User: An arginine in a target loop sits among the light-chain loops of my antibody Fv. The target is transcription elongation factor GreAB.

Target sequence: MTLESFAPLSRFDVARLESVLSRYAEGSARASHLLELANRIHTGDHADPVVMPRDVVTMNSTVILTNVAAGRQFRCTLVFPHAADSSTGAVSVLAPLGAALLGTRVGNTFEVAIPSGSCKYRVDELVFQPEAVRRYDL

Starting Fv: VH: QVQLKESGPGLVAPSQSLSITCTVSGLSRKRYIMNWVRQPPGKGLEWLGMIGSKGKKHYNSTLKSRLSISKDNSKSQIFLKMNSLQTIDDARYYCVRGHNYRGGFAYWGQGTLVTVSA VL: QAVVTQESALTTSPGETVTLTCRSSTGAITTSDYVNWVQEKPDHLFTGLIGATNIRVPGVPARFSGSLIGDKAALTITGAQTEDEAIYFCALIFVSYRVFGGGTKLTVL

Backbone model:
């Protein structure tokens, strides 16, 4: 999958993410997953929240993922950094998994860099998307 | 085969403004990050700033007040403007693009020499 | 702000393997970083060699490879050739800026 085939990001999410990245990137932020996220935000398509596709992972979406190598499913919610909580499955968009998850579609696989190499995940289900229930404020 | 060509004024009077145009041809990409880089005579490379295909800009913090980067996607052109030139701004100026959307330094123009006459 | 340090000069011979290094003042360079390598030849001919730390730009000879060695990024030329005599810059990629090293002059005798 190429960048040009990525789903659009919500314009509301992009605005908030630019603010978050600006603060986090201040000074010395250079992690590759943040570079990839910033590049997608600055070069990818944006869409109005009202017309966001229903199968796209947006901020505050809850998904069911499979770790492909382990074959295990798990649930996580993609959140802004202040709401991150590993005990509830709330994954920060600034973390490697969160940065890679944003803008994926149901059925997609994606890779996440980890210290020992990479992990491959599949988006099995989008159980909650704010835009699908007209929560354009989330 | 991306081709990049810088076009600039050559000689600039002190305190005047510099305008350089980068024209992109060959392999076309809708999504890109373009960098501006300069090399003063006998010295290393200095990153000046960058612009993404959606218009997001970042500038070298020490030069930010004097720099402006813009684009015209319909003409495949990227522009650098710099105000208040002095002799310390003598350099060869380059536009530089990554191989893909990641915004690295894969493809370089030939550069354009800018001299600020005393 | 980061300072990126490279050897000022290295000498090698045709057929030898030589390694250039790139160090950051802000800490170790890791798999979480993106490093670029660029070659400057006379007169002012710049060519990108390596992006994303270890990915060769299409068309770059296979003798050029990028890697991490300890806490540094490295460019290795396996079987150096006389045409490899050049200045080599590394660059660290930050979200909002880029930083070049001072460059390494490689002499091939």
């Amino acid at each position: 999958m190429t960048l040009e085939s990525f789903a659009p990001l919500s314009r509301f999410d992009v605005a908030r993410l630019e603010s978050v990245l600006s603060r986090y990137a201040e000074g010395s932020a250079r992690a590759s997953h943040l570079l990839e996220l910033a590049n997608r935000i600055h070069t990818g398509d944006h869409a109005d929240p009202v017309v966001m596709p229903r199968d796209v992972v947006t901020m505050n979406s809850t998904v069911i993922l499979t770790n492909v190598a382990a074959g295990r499913q798990f649930r996580c919610t993609l959140v802004f950094p202040h709401a991150a909580d590993s005990s509830t499955g709330a994954v920060s968009v600034l973390a490697p998994l969160g940065a890679a998850l944003l803008g994926t579609r149901v059925g997609n696989t994606f890779e996440v860099a980890i210290p020992s190499g990479s992990c491959k995940y599949r988006v099995d289900e989008l159980v909650f998307q704010p835009e699908a229930v007209r929560r354009y404020d989330l | 085969q991306v081709q990049l060509k810088e076009s600039g004024p050559g000689l600039v009077a002190p305190s005047q403004s510099l305008s350089i145009t980068c024209t992109v041809s060959g392999l076309s990409r809708k999504r890109y990050i373009m960098n501006w880089v300069r090399q003063p005579p006998g010295k290393g490379l200095e990153w000046l700033g960058m612009i993404g295909s959606k218009g997001k800009k970042h500038y070298n913090s020490t030069l930010k007040s004097r720099l402006s980067i813009s684009k015209d996607n319909s003409k495949s052109q990227i522009f650098l403007k710099m105000n208040s030139l002095q002799t310390i701004d003598d350099a060869r100026y380059y536009c530089v693009r990554g191989h893909n959307y990641r915004g690295g330094f894969a493809y370089w123009g030939q550069g354009t020499l800018v001299t600020v006459s005393a | 702000q980061a300072v990126v340090t490279q050897e000022s000069a290295l000498t090698t011979s045709p057929g030898e393997t030589v390694t250039l290094t790139c160090r950051s003042s802000t800490g170790a360079i890791t798999t979480s970083d993106y490093v670029n390598w660029v070659q400057e030849k006379p007169d002012h001919l710049f060519t990108g060699l390596i992006g994303a730390t270890n990915i060769r730009v299409p068309g770059v000879p296979a003798r050029f490879s990028g890697s991490l060695i300890g806490d540094k990024a490295a460019l290795t030329i396996t079987g150096a050739q006389t045409e490899d005599e050049a200045i080599y810059f590394c660059a660290l990629i930050f979200v909002s800026y880029r930083v070049f090293g001072g460059g390494t002059k490689l002499t091939v005798l």

How do they meet?

Model: With each chain numbered sequentially, that is target Arg30, which forms a salt bridge with light Asp33. The heavy chain lies mainly along target Glu36 to Asp45. All structures and outcomes here are computed, and none is confirmed by experiment.

User: How does light Phe94Tyr alter the interaction?

Model: It is predicted to be greatly enhanced, making this mutant the running best. The CDR-L3 ring still rests against target Arg30, now hydrogen-bonds to it, and reaches target Ser28. Heavy-chain contacts also rearrange, so the new bond may not explain the gain.

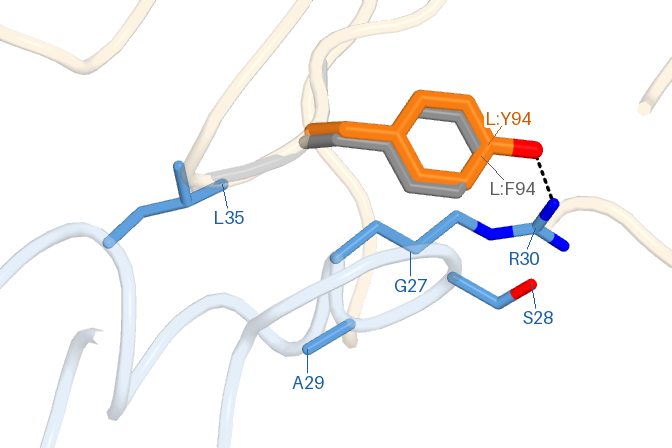
Light Phe94Tyr, old side chain gray and new orange, with target Ser28 and Arg30 in blue. In every panel, a dashed line is a polar contact in that particular model; some don't hold up in repeat predictions, and the text doesn't count them.

User: Is heavy Lys30Leu/Arg31Asn/Asn100Ser predicted to strengthen or weaken binding?

Model: To weaken it greatly, leaving no reliable pose. Heavy Arg31 touches target Phe6 and pairs with target Asp45 beforehand, while the other two only graze the target. Removing two positive charges may hurt, but the edits cannot be separated.

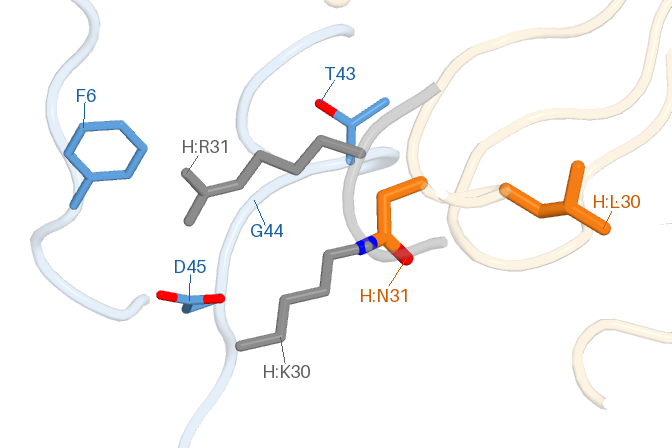
Heavy Lys30Leu/Arg31Asn, overlaid on the earlier pose, near target Phe6 and Asp45.

User: Does light Thr26Val/Tyr97Leu undermine what the running best does well?

Model: Yes, severely: the prediction finds no convincing placement. Both edits remove hydroxyls, so losing the hydrogen bonds from light Thr26 to target Arg30 and light Tyr97 to the target Gly27 backbone is a plausible cause.

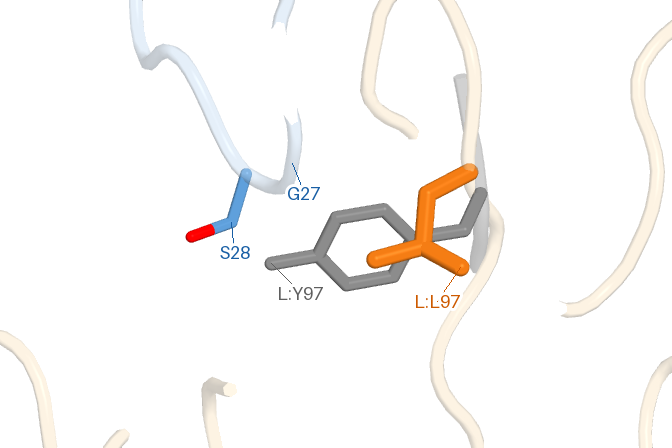
Light Tyr97Leu beside target Gly27 and Ser28.

User: Is heavy Asn100Asp better, worse or the same?

Model: Predicted to be worse. Asparagine brushes target Asn39; aspartate holds no lasting contact, and neighbouring heavy Tyr101 leaves target Ala38 and His42. Despite gains elsewhere, the charge may unsettle CDR-H3.

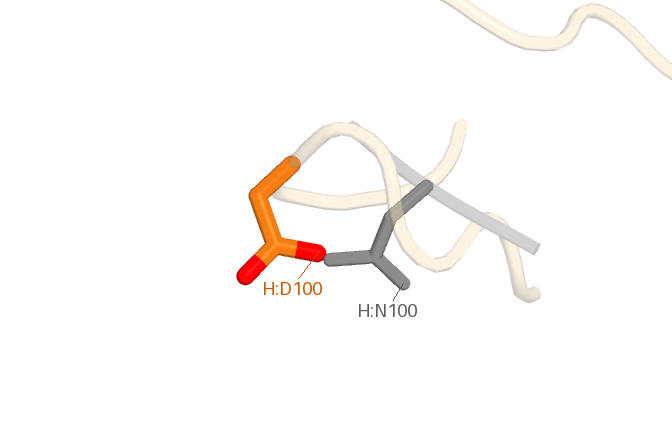
Heavy Asn100Asp, with the old binder overlaid on the new pose and no target residue close enough to draw.

User: Could heavy Arg31Lys/His58Tyr weaken the interaction?

Model: Unlikely; it is expected to strengthen it, and both edits carry forward. Heavy position 31 trades target Phe6 and Asp45 for Thr43. Heavy Tyr58 touches and hydrogen-bonds to target His42, where histidine has no stable contact. Its longer reach may help, though neither edit is tested alone.

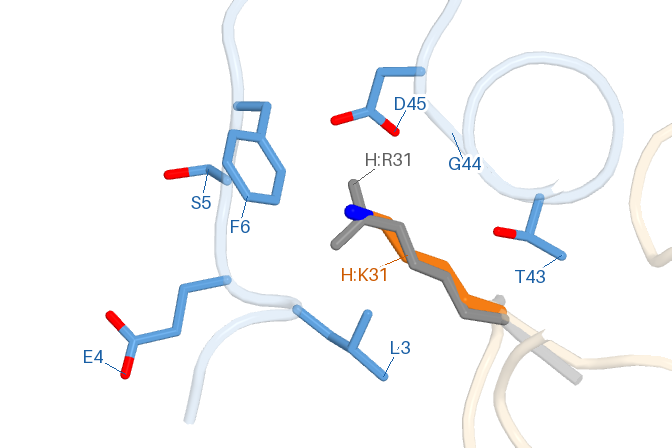
Heavy Arg31Lys near target Phe6, Thr43 and Asp45.

User: Will the target be bound less tightly after light Ser96Phe?

Model: Yes, much less tightly in the prediction. Serine skims target Ala25, whereas phenylalanine presses against Leu21, Ser22 and Ala25. Meanwhile, heavy Tyr101 exchanges target Leu35 and Ala38 for Leu3 and Glu36, suggesting that the bulk disturbs the wider fit.

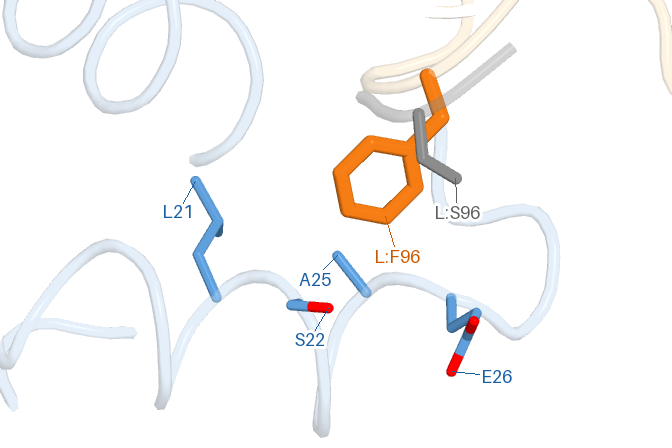
Light Ser96Phe beside target Leu21, Ser22 and Ala25.

User: What does light Asp33Gln do to the interaction?

Model: The modelled interaction is sharply diminished, with no dependable pose. Glutamine cannot keep aspartate's salt bridge to target Arg30, but charge need not be the cause: its extra length may fit poorly there.

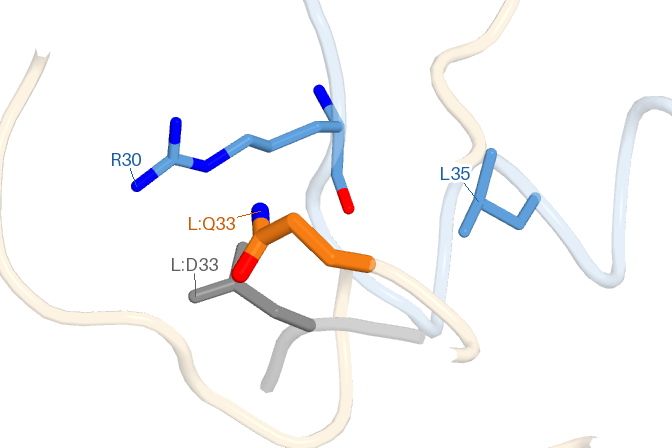
Light Asp33Gln, overlaid on the earlier pose, near target Arg30 and Leu35.

User: Should heavy Gly52Phe strengthen or weaken binding?

Model: It is predicted to strengthen it, and joins the running best. Glycine hardly reaches target His42, while the ring covers Asn39, His42 and Thr43. Filling space against this helix apparently outweighs heavy Tyr58 losing its hold on target His42.

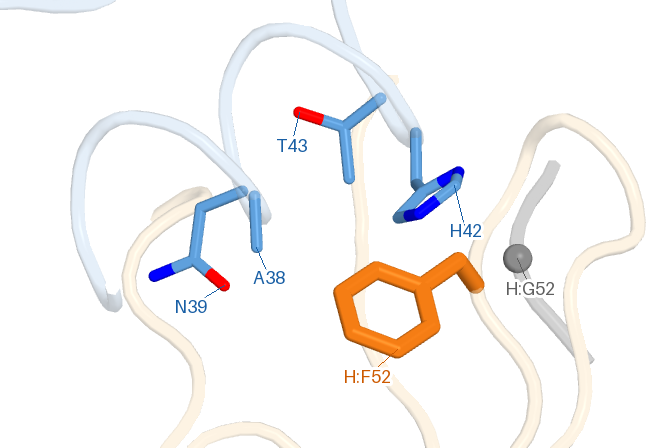
Heavy Gly52Phe beside target Asn39, His42 and Thr43.

User: Does heavy Tyr32Leu/Phe52His undermine that fit?

Model: Yes, predicted binding falls steeply. Heavy position 32 grazes target Thr43 either way, while heavy His52 keeps target His42 and Thr43 but loses Asn39. The smaller, polar ring may pack less well, or heavy Tyr32 may support its own loop.

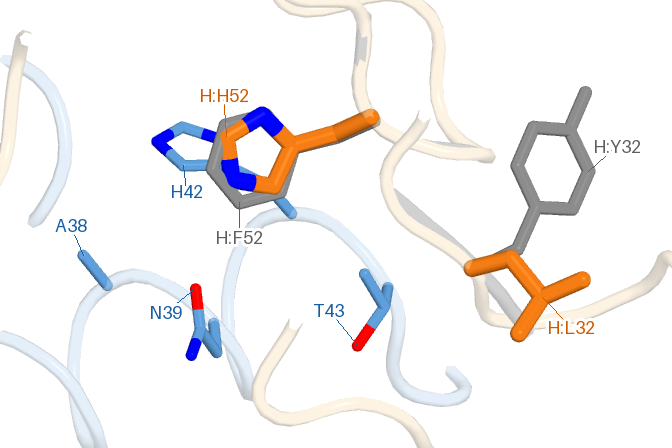
Heavy Tyr32Leu/Phe52His near target Asn39, His42 and Thr43.

User: How does light Tyr34His compare with the running best?

Model: About the same in the prediction, so tyrosine stays. Histidine still lies against target Ser32 and Leu35 but drops the packing and hydrogen bond with Glu36, which therefore seem dispensable at this position.

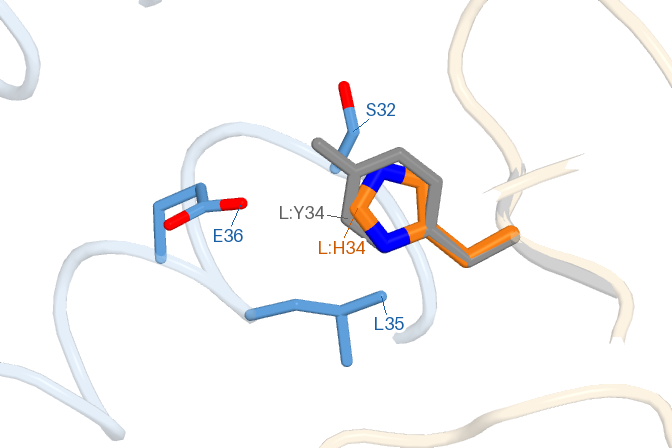
Light Tyr34His beside target Ser32, Leu35 and Glu36.

User: Could heavy Lys54Glu/light Ile93Val weaken the interaction?

Model: Yes, a large weakening is expected. Heavy position 54 loses target His46 and its backbone hydrogen bond with His42, while light position 93 keeps target Leu35. An acid near target Asp45 may be repelled, although valine could contribute too.

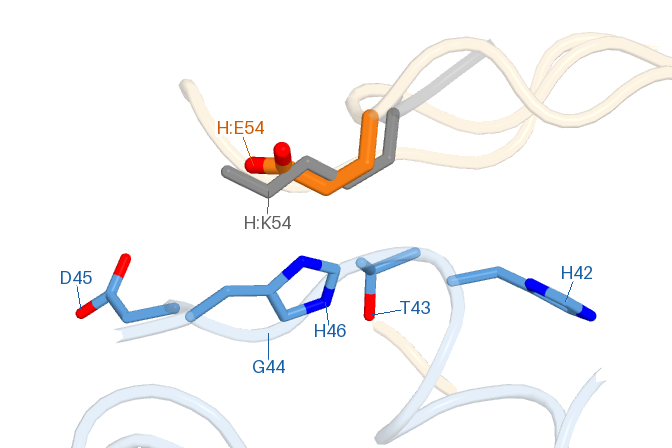
Heavy Lys54Glu near target His42, Asp45 and His46.

User: Will binding be looser after heavy Lys31His/light Asp33Asn/light Thr53Arg?

Model: No, it is predicted to be tighter, and all three carry forward. In the running best, heavy Lys31 touches target Thr43 and by now forms a salt bridge with Asp45; histidine instead touches Gly44 and hydrogen-bonds to Asp45. Light Asn33 replaces the salt bridge to target Arg30 with a bond to its backbone, suggesting that glutamine's problem is length. Light position 53 makes no lasting contact either way. Heavy Lys56 and Tyr58 newly engage target Glu26, but no single edit can take the credit.

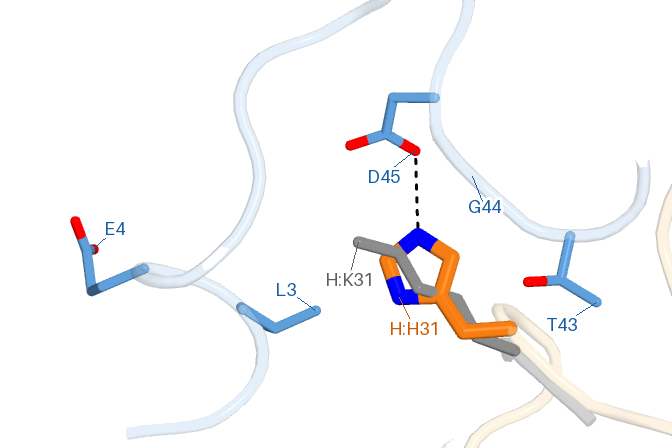
Heavy Lys31His near target Thr43, Gly44 and Asp45.

User: How does the reversal, light Tyr94Phe, alter the interaction?

Model: It leaves the computed interaction essentially unaltered, and tyrosine stays. The ring still meets target Ser28 and Arg30 without its hydrogen bond, while light Thr26 gains a backbone bond to that arginine. The hydroxyl's value apparently depends on the surrounding design.

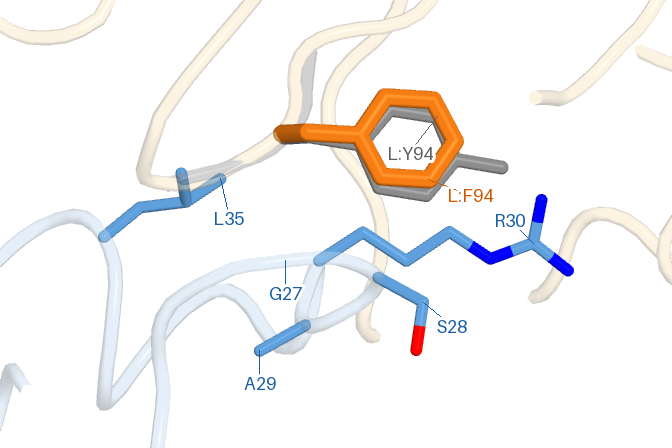
Light Tyr94Phe beside target Ser28 and Arg30.

User: Does heavy His31Arg strengthen or weaken binding?

Model: Neither; predicted binding stays about the same, and histidine remains. Arginine gives up target Gly44 and Asp45 for Thr43 and a hydrogen bond to the Leu3 backbone, seemingly an even trade.

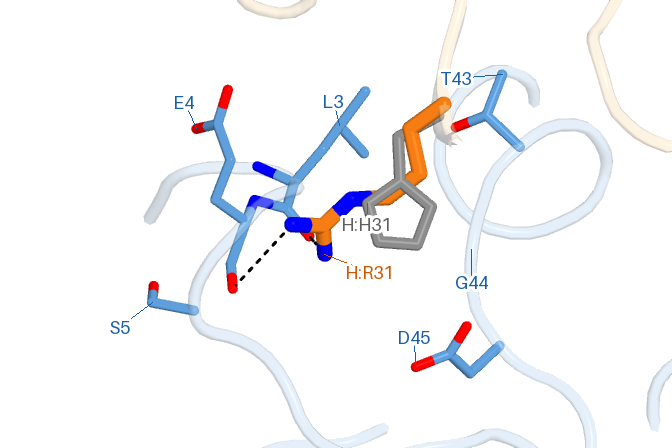
Heavy His31Arg near target Leu3, Thr43 and Asp45.

User: Does light Val95Asn/Ser96Met undermine the running best?

Model: Yes, this mutant is predicted to be far worse, and its pose shifts. Light Val95 nestles against target Ala25, Ala29, Leu34 and Leu35, pairing backbones with Ala29; asparagine keeps only Ala25. Methionine loses serine's bond to the target Glu26 backbone, and heavy Lys56 and Tyr58 also release that glutamate. Polarity on a hydrophobic patch and bulk next door may both hurt.

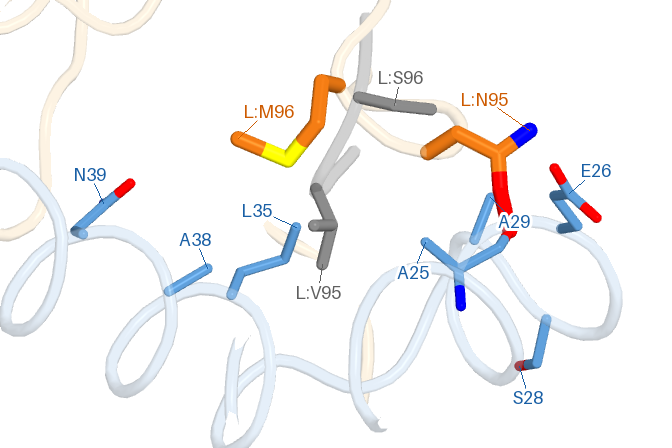
Light Val95Asn/Ser96Met near target Ala25, Glu26, Ala29 and Leu35.

User: Which design is best overall?

Model: The one with heavy Arg31His/Gly52Phe/His58Tyr and light Asp33Asn/Thr53Arg/Phe94Tyr. It is predicted to bind far better than the start, with a confidently modelled interface.

Final Fv: VH: QVQLKESGPGLVAPSQSLSITCTVSGLSRKHYIMNWVRQPPGKGLEWLGMIFSKGKKYYNSTLKSRLSISKDNSKSQIFLKMNSLQTIDDARYYCVRGHNYRGGFAYWGQGTLVTVSA VL: QAVVTQESALTTSPGETVTLTCRSSTGAITTSNYVNWVQEKPDHLFTGLIGARNIRVPGVPARFSGSLIGDKAALTITGAQTEDEAIYFCALIYVSYRVFGGGTKLTVL

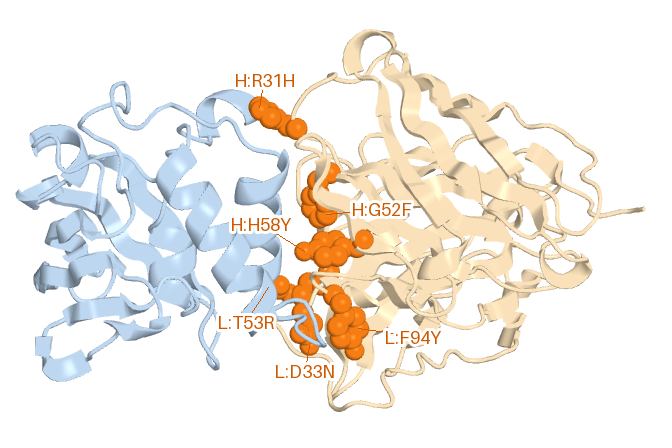
The final complex, target pale blue and binder pale orange, with side chains that differ from the start as orange spheres.

User: What does this target want from a binder?

Model: Around target Arg30, the predictions favor a short polar residue at light 33, an aromatic at light 94, and hydrogen-bond partners such as light Thr26. Hydrophobic light Val95 suits the patch at target Leu34 and Leu35, with small light Ser96 beside it.

In the heavy chain, they favor Phe52 and Lys54 against target His42 and Thr43, with heavy Lys56 and Tyr58 meeting target Glu26 and heavy Arg102 pairing with target Glu36. Heavy 31 accepts histidine or arginine, and light 34 tyrosine or histidine.

They argue against bulk at light 96, glutamine at light 33 and aspartate at heavy 100. An acid at heavy 54 and a polar residue at light 95 also look unfavorable, though that evidence comes only from combined edits.